The target is bacterial ribosome-binding factor A.

Target sequence: MKKRADRVSQLLRQIISEAITFRWKHPHAQQITVQQVKVTDNIRSAKVYVGIMGEEVTKAEALEGLQDAVGFFKNEISQQTKLQFMPELKFIYDDTLDHADRINNLLNSIKK

Starting minibinder sequence: NSFPPEIRSYYKMAEYLYLDLGMDEKEFFEIRKEIREAFQKGDRKKAEKIRKKLKRLREEYERERRRRENQ

Backbone model:
Amino acid sequence: MKKRADRVSQLLRQIISEAITFRWKHPHAQQITVQQVKVTDNIRSAKVYVGIMGEEVTKAEALEGLQDAVGFFKNEISQQTKLQFMPELKFIYDDTLDHADRINNLLNSIKK
Amino acid sequence: NSFPPEIRSYYKMAEYLYLDLGMDEKEFFEIRKEIREAFQKGDRKKAEKIRKKLKRLREEYERERRRRENQ
Repeated sequence: MKKRADRVSQLLRQIISEAITFRWKHPHAQQITVQQVKVTDNIRSAKVYVGIMGEEVTKAEALEGLQDAVGFFKNEISQQTKLQFMPELKFIYDDTLDHADRINNLLNSIKK
Repeated sequence: NSFPPEIRSYYKMAEYLYLDLGMDEKEFFEIRKEIREAFQKGDRKKAEKIRKKLKRLREEYERERRRRENQ
């Protein structure tokens, strides 16, 4: 069985992805993909790595919007989990995967 | 605070199965999708089927965990 922190990471990835897709009202929400969530072993901190499609201004606006909306995402998590301690969220733009992720994202959008 | 209170209990039961009882990751995400879709459509019959499924799975996983602890 995976470590609890790893399972929490996957759960948070799902919750945050769904919140962005279905409930978060931001002009660039549809350009954002949650790539990975890394949670510390004590589940006090979560790094949310995101890919953002578009021009540099779109990426900057999307990332700023995510950072301004940490409270919204914490509320989403609190409503769907029994976590005793809410992890601190940090949204990180992950451009180190851009080339490989562009190809994979294209394949995923065709299949879906 | 946009969630109906009833869906929260479904999500929290699924979390327990996944985090505490070791449910398979693909099965867990599929059940979460089923919960979301049932409540988005207001499909009370499907929501009830999901609730019964979650309860049955909880009992099965808890029984298996106890059996392993007793070996």

All structures and binding effects described here come from computation, not from measurement.

## Position 22

The first mutant changes binder glycine 22 to glutamate, and the predicted effect on binding is strongly positive. Gly22, in the loop between the binder's first two helices, only grazes target Arg7, whereas Glu22 packs against both Arg7 and Met1. The added surface probably helps, as may a negative charge beside the arginine. This mutant becomes the parent.

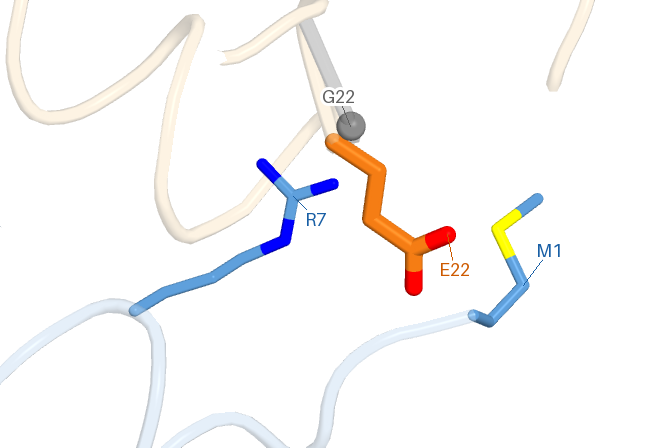
Glycine 22 to glutamate near target Met1 and Arg7, with the old side chain gray, the new one orange and target residues blue. Throughout, dashed lines are the polar contacts of just the one model drawn; some don't hold up in repeat predictions, and the text doesn't count them.

## Positions 11 and 32

With tyrosine 11 changed to arginine and arginine 32 to serine, the target is predicted to be engaged far less well than by the parent. Tyr11, on helix 1, packs against target Gln80. Arg32, on helix 2, hydrogen-bonds to the same glutamine and forms a salt bridge with target Glu18. The mutant yields no reliable binding arrangement, and the two changes cannot be judged separately here.

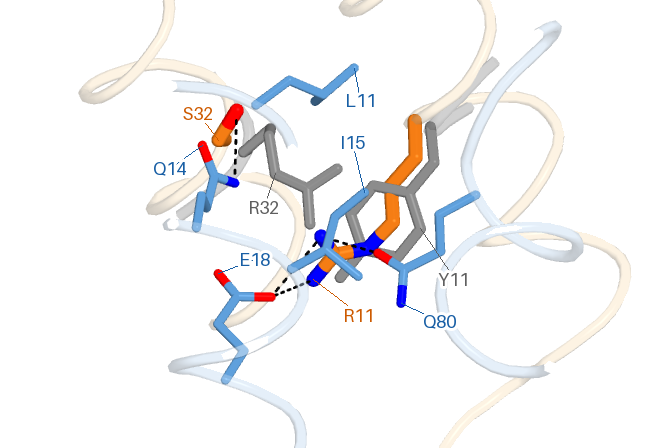
Tyrosine 11 to arginine and arginine 32 to serine, with target Leu11, Gln14, Ile15, Glu18 and Gln80.

## Position 15

When glutamate 15 is changed to lysine, modelled binding gets much worse. Glu15, on helix 1, packs against target Thr81 and Lys82 and hydrogen-bonds to the Lys82 backbone. Lysine keeps that bond and the Thr81 contact but loses the packing on Lys82, while binder Lys12 leaves target Gln80. A positive charge may be unwelcome so near the target's lysine.

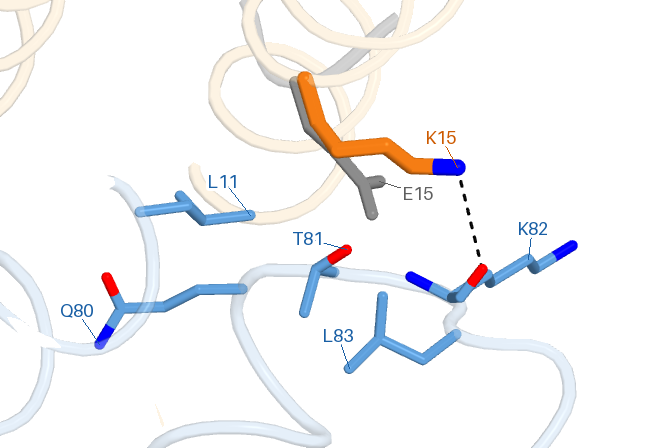
Glutamate 15 to lysine, with target Leu11 and Gln80 through Leu83.

## Position 3

The binder bearing phenylalanine 3 to leucine outperforms the parent in the prediction. In the N-terminal loop, Leu3 preserves the packing on target Arg23, Gln79 and Gln80 and the backbone hydrogen bond to Gln79, giving up only target Glu76. Binder Glu15 also gains contact with target Leu11, so the smaller side chain may let helix 1 settle more comfortably. The change is carried forward.

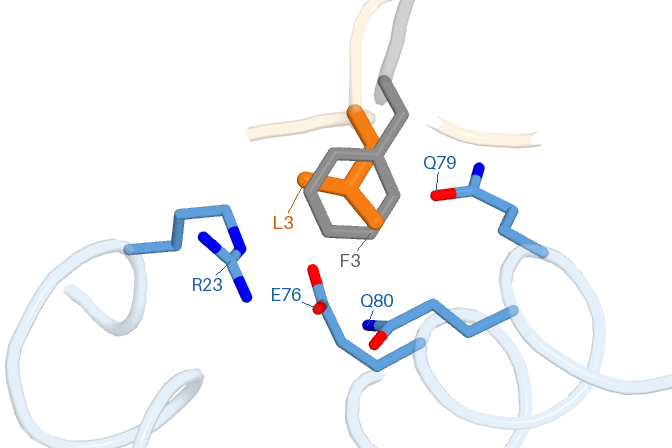
Phenylalanine 3 to leucine, with target Arg23, Glu76, Gln79 and Gln80.

## Positions 15 and 19

Once glutamate 15 becomes alanine and leucine 19 becomes methionine, the binder is expected to hold the target about as before. Ala15 still packs on target Leu11 and Thr81 but loses Lys82. One turn along the helix, Met19 keeps target Val8 and Leu11, trading Arg4 and Arg7 for Leu83. Binder Lys12 gains a backbone hydrogen bond to target Gln80. Gains and losses may cancel, and the parent stays.

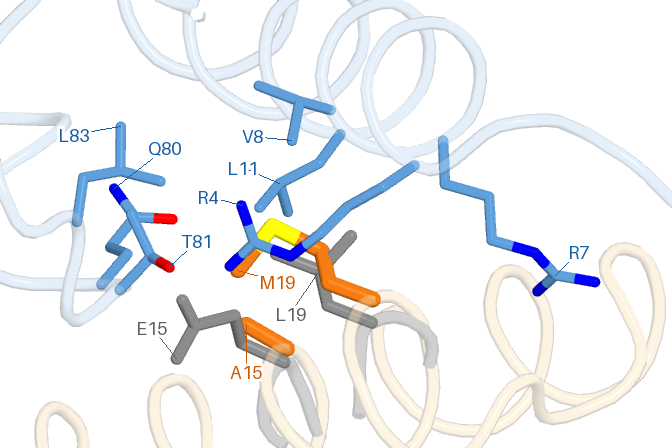
Glutamate 15 to alanine and leucine 19 to methionine, with target residues including Val8, Leu11, Thr81 and Leu83.

## Position 25

Changing glutamate 25 to arginine has a strongly negative effect on computed binding. Glu25, on helix 2, forms a salt bridge with target Lys2 and packs on target Gln10. The mutant docks differently, with Arg25 merely brushing another surface that includes target Gln35, Ile52 and Asp94. Reversing the charge probably turns an attraction to Lys2 into repulsion.

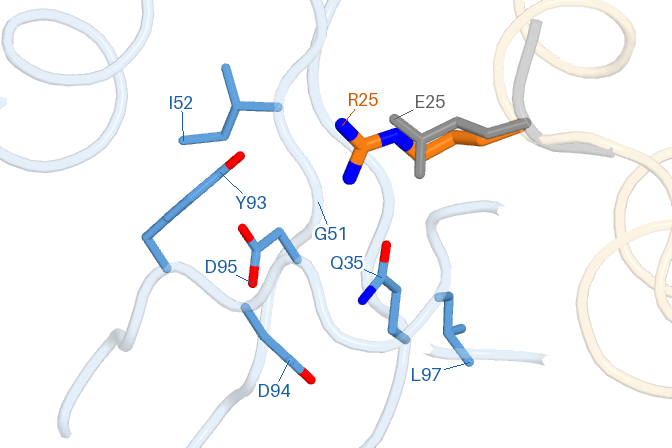
Glutamate 25 to arginine, with the old binder laid onto the new pose near target Gln35, Gly51, Ile52, Tyr93, Asp94, Asp95 and Leu97.

## Position 20

With aspartate 20 changed to tyrosine, the modelled binder engages the target less well than the parent does. Asp20, on helix 1, forms a salt bridge with target Arg4. Tyrosine makes no lasting contact, and neighboring Leu19 also loses its packing on Arg4. An uncharged ring apparently cannot replace the carboxylate here.

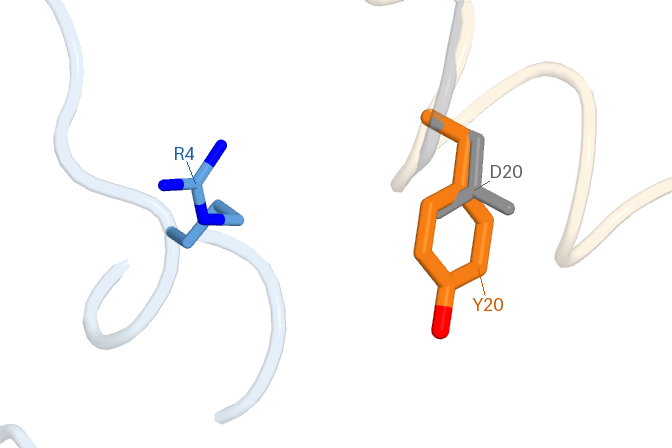
Aspartate 20 to tyrosine beside target Arg4.

## Position 11

When tyrosine 11 alone is changed to arginine, predicted binding gets much worse. Arg11 hydrogen-bonds to target Gln80 where the ring had packed against it. Meanwhile binder Leu3 loses target Arg23 and Gln79, including its backbone hydrogen bond. The ring may help seat the binder's N-terminal end in a way that a flexible, charged side chain cannot.

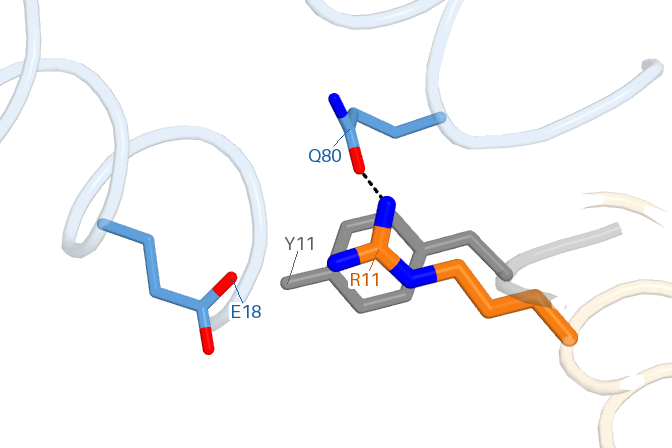
Tyrosine 11 to arginine, with target Glu18 and Gln80.

## Positions 15 and 36

The mutant carrying glutamate 15 to leucine and arginine 36 to serine falls far short of the parent in the calculation. Leucine cannot form the side-chain hydrogen bonds available to glutamate. Serine removes the helix 2 arginine that pairs with target Glu18 and packs on target Phe22. No dependable complex emerges, and either change could be responsible.

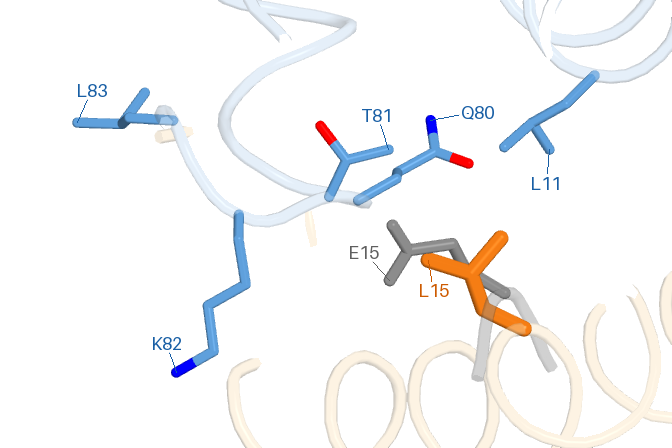
Glutamate 15 to leucine, with target Leu11 and Gln80 through Leu83.

## Position 29

Once phenylalanine 29 becomes threonine, the binder is predicted to bind about as tightly as before. Phe29, on helix 2, packs against target Gln10 and Gln14. Thr29 loses Gln10 but both packs on and hydrogen-bonds to Gln14, which binder Phe28 now also reaches. This polar patch seems not to need an aromatic ring. The parent is retained.

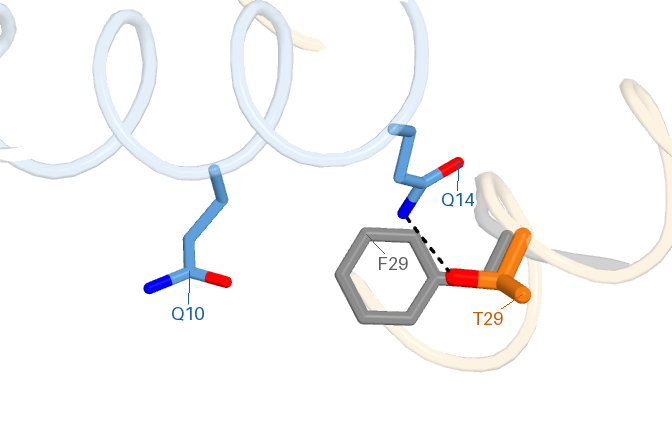
Phenylalanine 29 to threonine, with target Gln10 and Gln14.

## Position 15 with Leu3 present

The computed effect of glutamate 15 to lysine, now in the parent containing Leu3, is strongly negative. Lys15 packs on target Leu11 and Thr81 but loses both the packing and the hydrogen bond at Lys82. Binder Lys12 also comes away from target Thr81 and Lys82. Lysine thus fares poorly in both backgrounds, perhaps through its length as well as its charge.

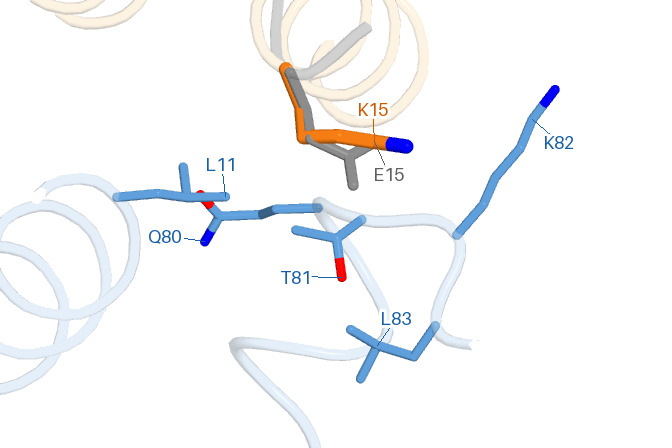
Glutamate 15 to lysine, with target Leu11 and Gln80 through Leu83.

## Positions 11 and 36

With tyrosine 11 changed to serine and arginine 36 to valine, predicted engagement is far poorer than the parent's. Serine has no ring to lay against target Gln80, and valine has no charge to offer target Glu18. The model finds no trustworthy placement for the binder, so the cost of each change is unknown.

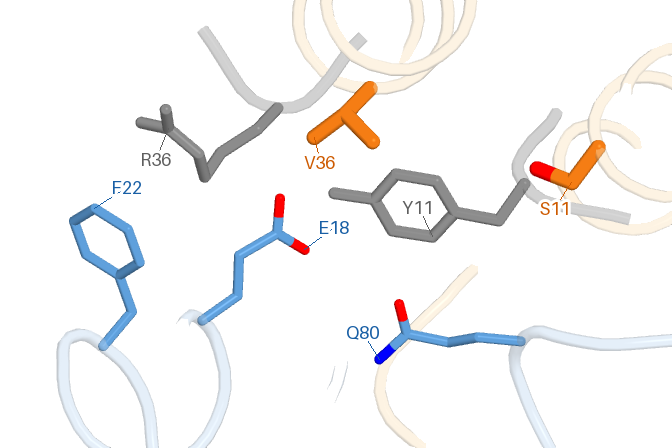
Tyrosine 11 to serine and arginine 36 to valine, with target Glu18, Phe22 and Gln80.

## Position 15 on its own

When glutamate 15 alone is changed to leucine, computed binding drops sharply. Leu15 packs on target Leu11 and Thr81 but loses Lys82. Binder Leu3, Lys12 and Leu19 also lose target Arg23, Thr81 and Leu11, respectively. Alanine gave up Lys82 without an overall penalty when paired with Met19, so the trouble may be branched bulk that shifts helix 1.

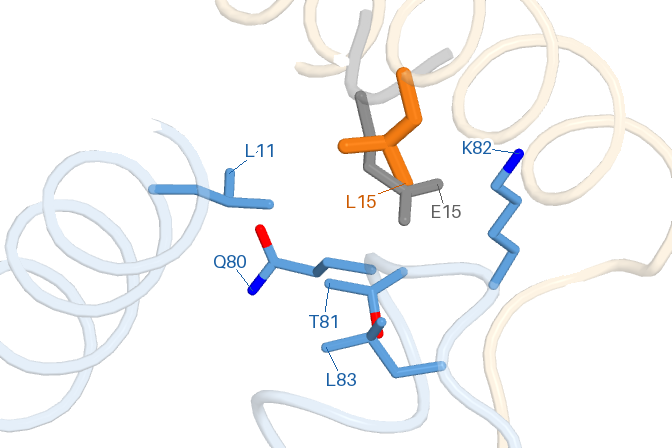
Glutamate 15 to leucine, with target Leu11 and Gln80 through Leu83.

## Positions 15 and 29

The binder bearing glutamate 15 to alanine and phenylalanine 29 to leucine is predicted to outperform the parent. Ala15 keeps target Leu11 and Thr81, and Leu29 keeps target Gln10 and Gln14. Binder Tyr18 gains packing on Gln10 and Arg32 on Gln14, although the hydrogen bonds to target Lys82 and Gln79 are lost. Smaller side chains may let both helices fit more snugly, but neither change can be credited alone. Both enter the new parent.

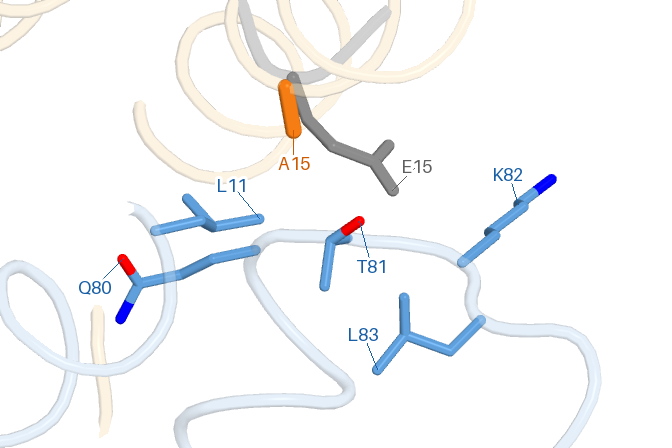
Glutamate 15 to alanine, with target Leu11 and Gln80 through Leu83.

## Positions 22 and 36

Once glutamate 22 becomes threonine and arginine 36 becomes isoleucine, the binder is expected to hold the target more loosely. Thr22 still packs on target Arg7, though without a negative charge. Ile36 makes no stable contact, forfeiting the salt bridge to target Glu18 and the packing on target Phe22. That is the more visible loss, but both changes may contribute.

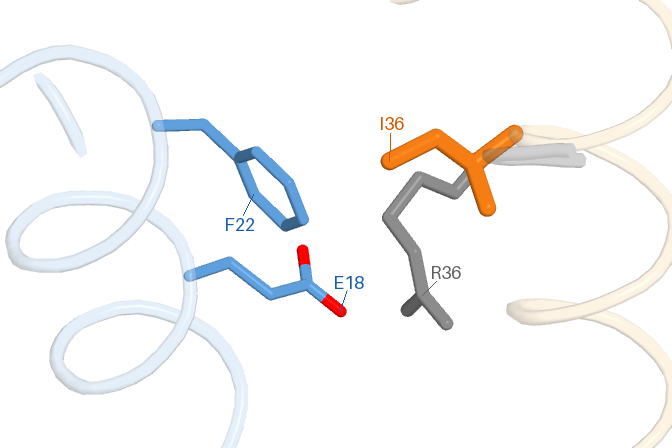
Arginine 36 to isoleucine, with target Glu18 and Phe22.

## Positions 19 and 22

Changing leucine 19 to serine and glutamate 22 to tryptophan has a strongly negative effect on predicted binding. Leu19 packs against target Arg7, Val8 and Leu11 and makes a backbone hydrogen bond to Arg4, whereas Ser19 only skims the two arginines. Trp22 loses the packing on Arg7 and finds no regular partner. Removing a hydrophobic anchor and a well-placed acid together probably explains the decline.

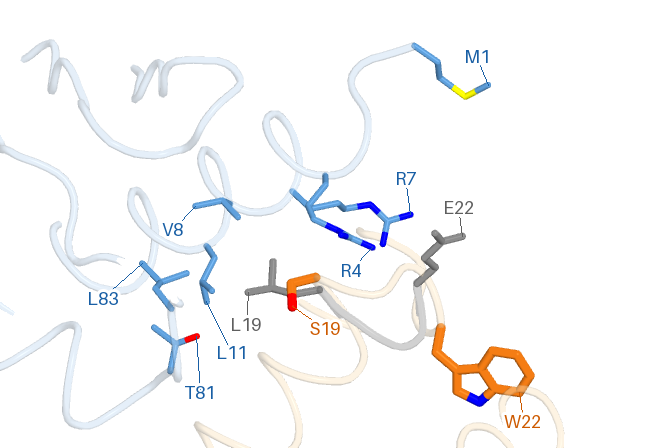
Leucine 19 to serine and glutamate 22 to tryptophan, with target residues including Met1, Arg4, Arg7, Val8 and Leu11.

## What the target asks of a binder

The best design carries phenylalanine 3 to leucine, glutamate 15 to alanine, glycine 22 to glutamate and phenylalanine 29 to leucine. It is predicted to bind far better than the starting design, through a confidently modelled interface.

Final sequence: NSLPPEIRSYYKMAAYLYLDLEMDEKEFLEIRKEIREAFQKGDRKKAEKIRKKLKRLREEYERERRRRENQ

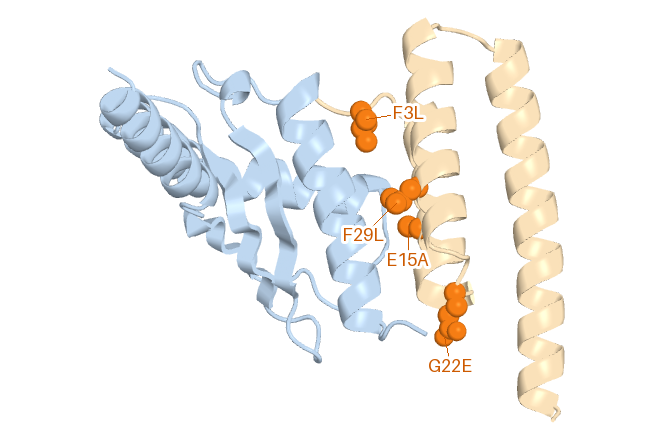
The final complex, with the target pale blue, the binder pale orange and side chains that differ from the start as orange spheres.

The predictions favor acidic residues facing the target's basic N-terminus: binder Asp20 at Arg4, Glu22 at Arg7 and Glu25 at Lys2. They favor a hydrophobic side chain at binder position 19, against target Val8 and Leu11. Binder Tyr18 and Phe28 also pack on this target helix but were not varied. On the target's other flank, Gln80 is best met by binder Leu3 and the ring of Tyr11. Binder Arg32 and Arg36 pair with target Glu18 and appear worth keeping, although they were replaced only alongside other changes.

Modest size seems to suit binder positions 15 and 29, where alanine and leucine work well together, with glutamate and threonine as respective alternatives. The predictions argue against lysine or leucine at 15, arginine at 11 or 25, and tyrosine in place of the acid at 20.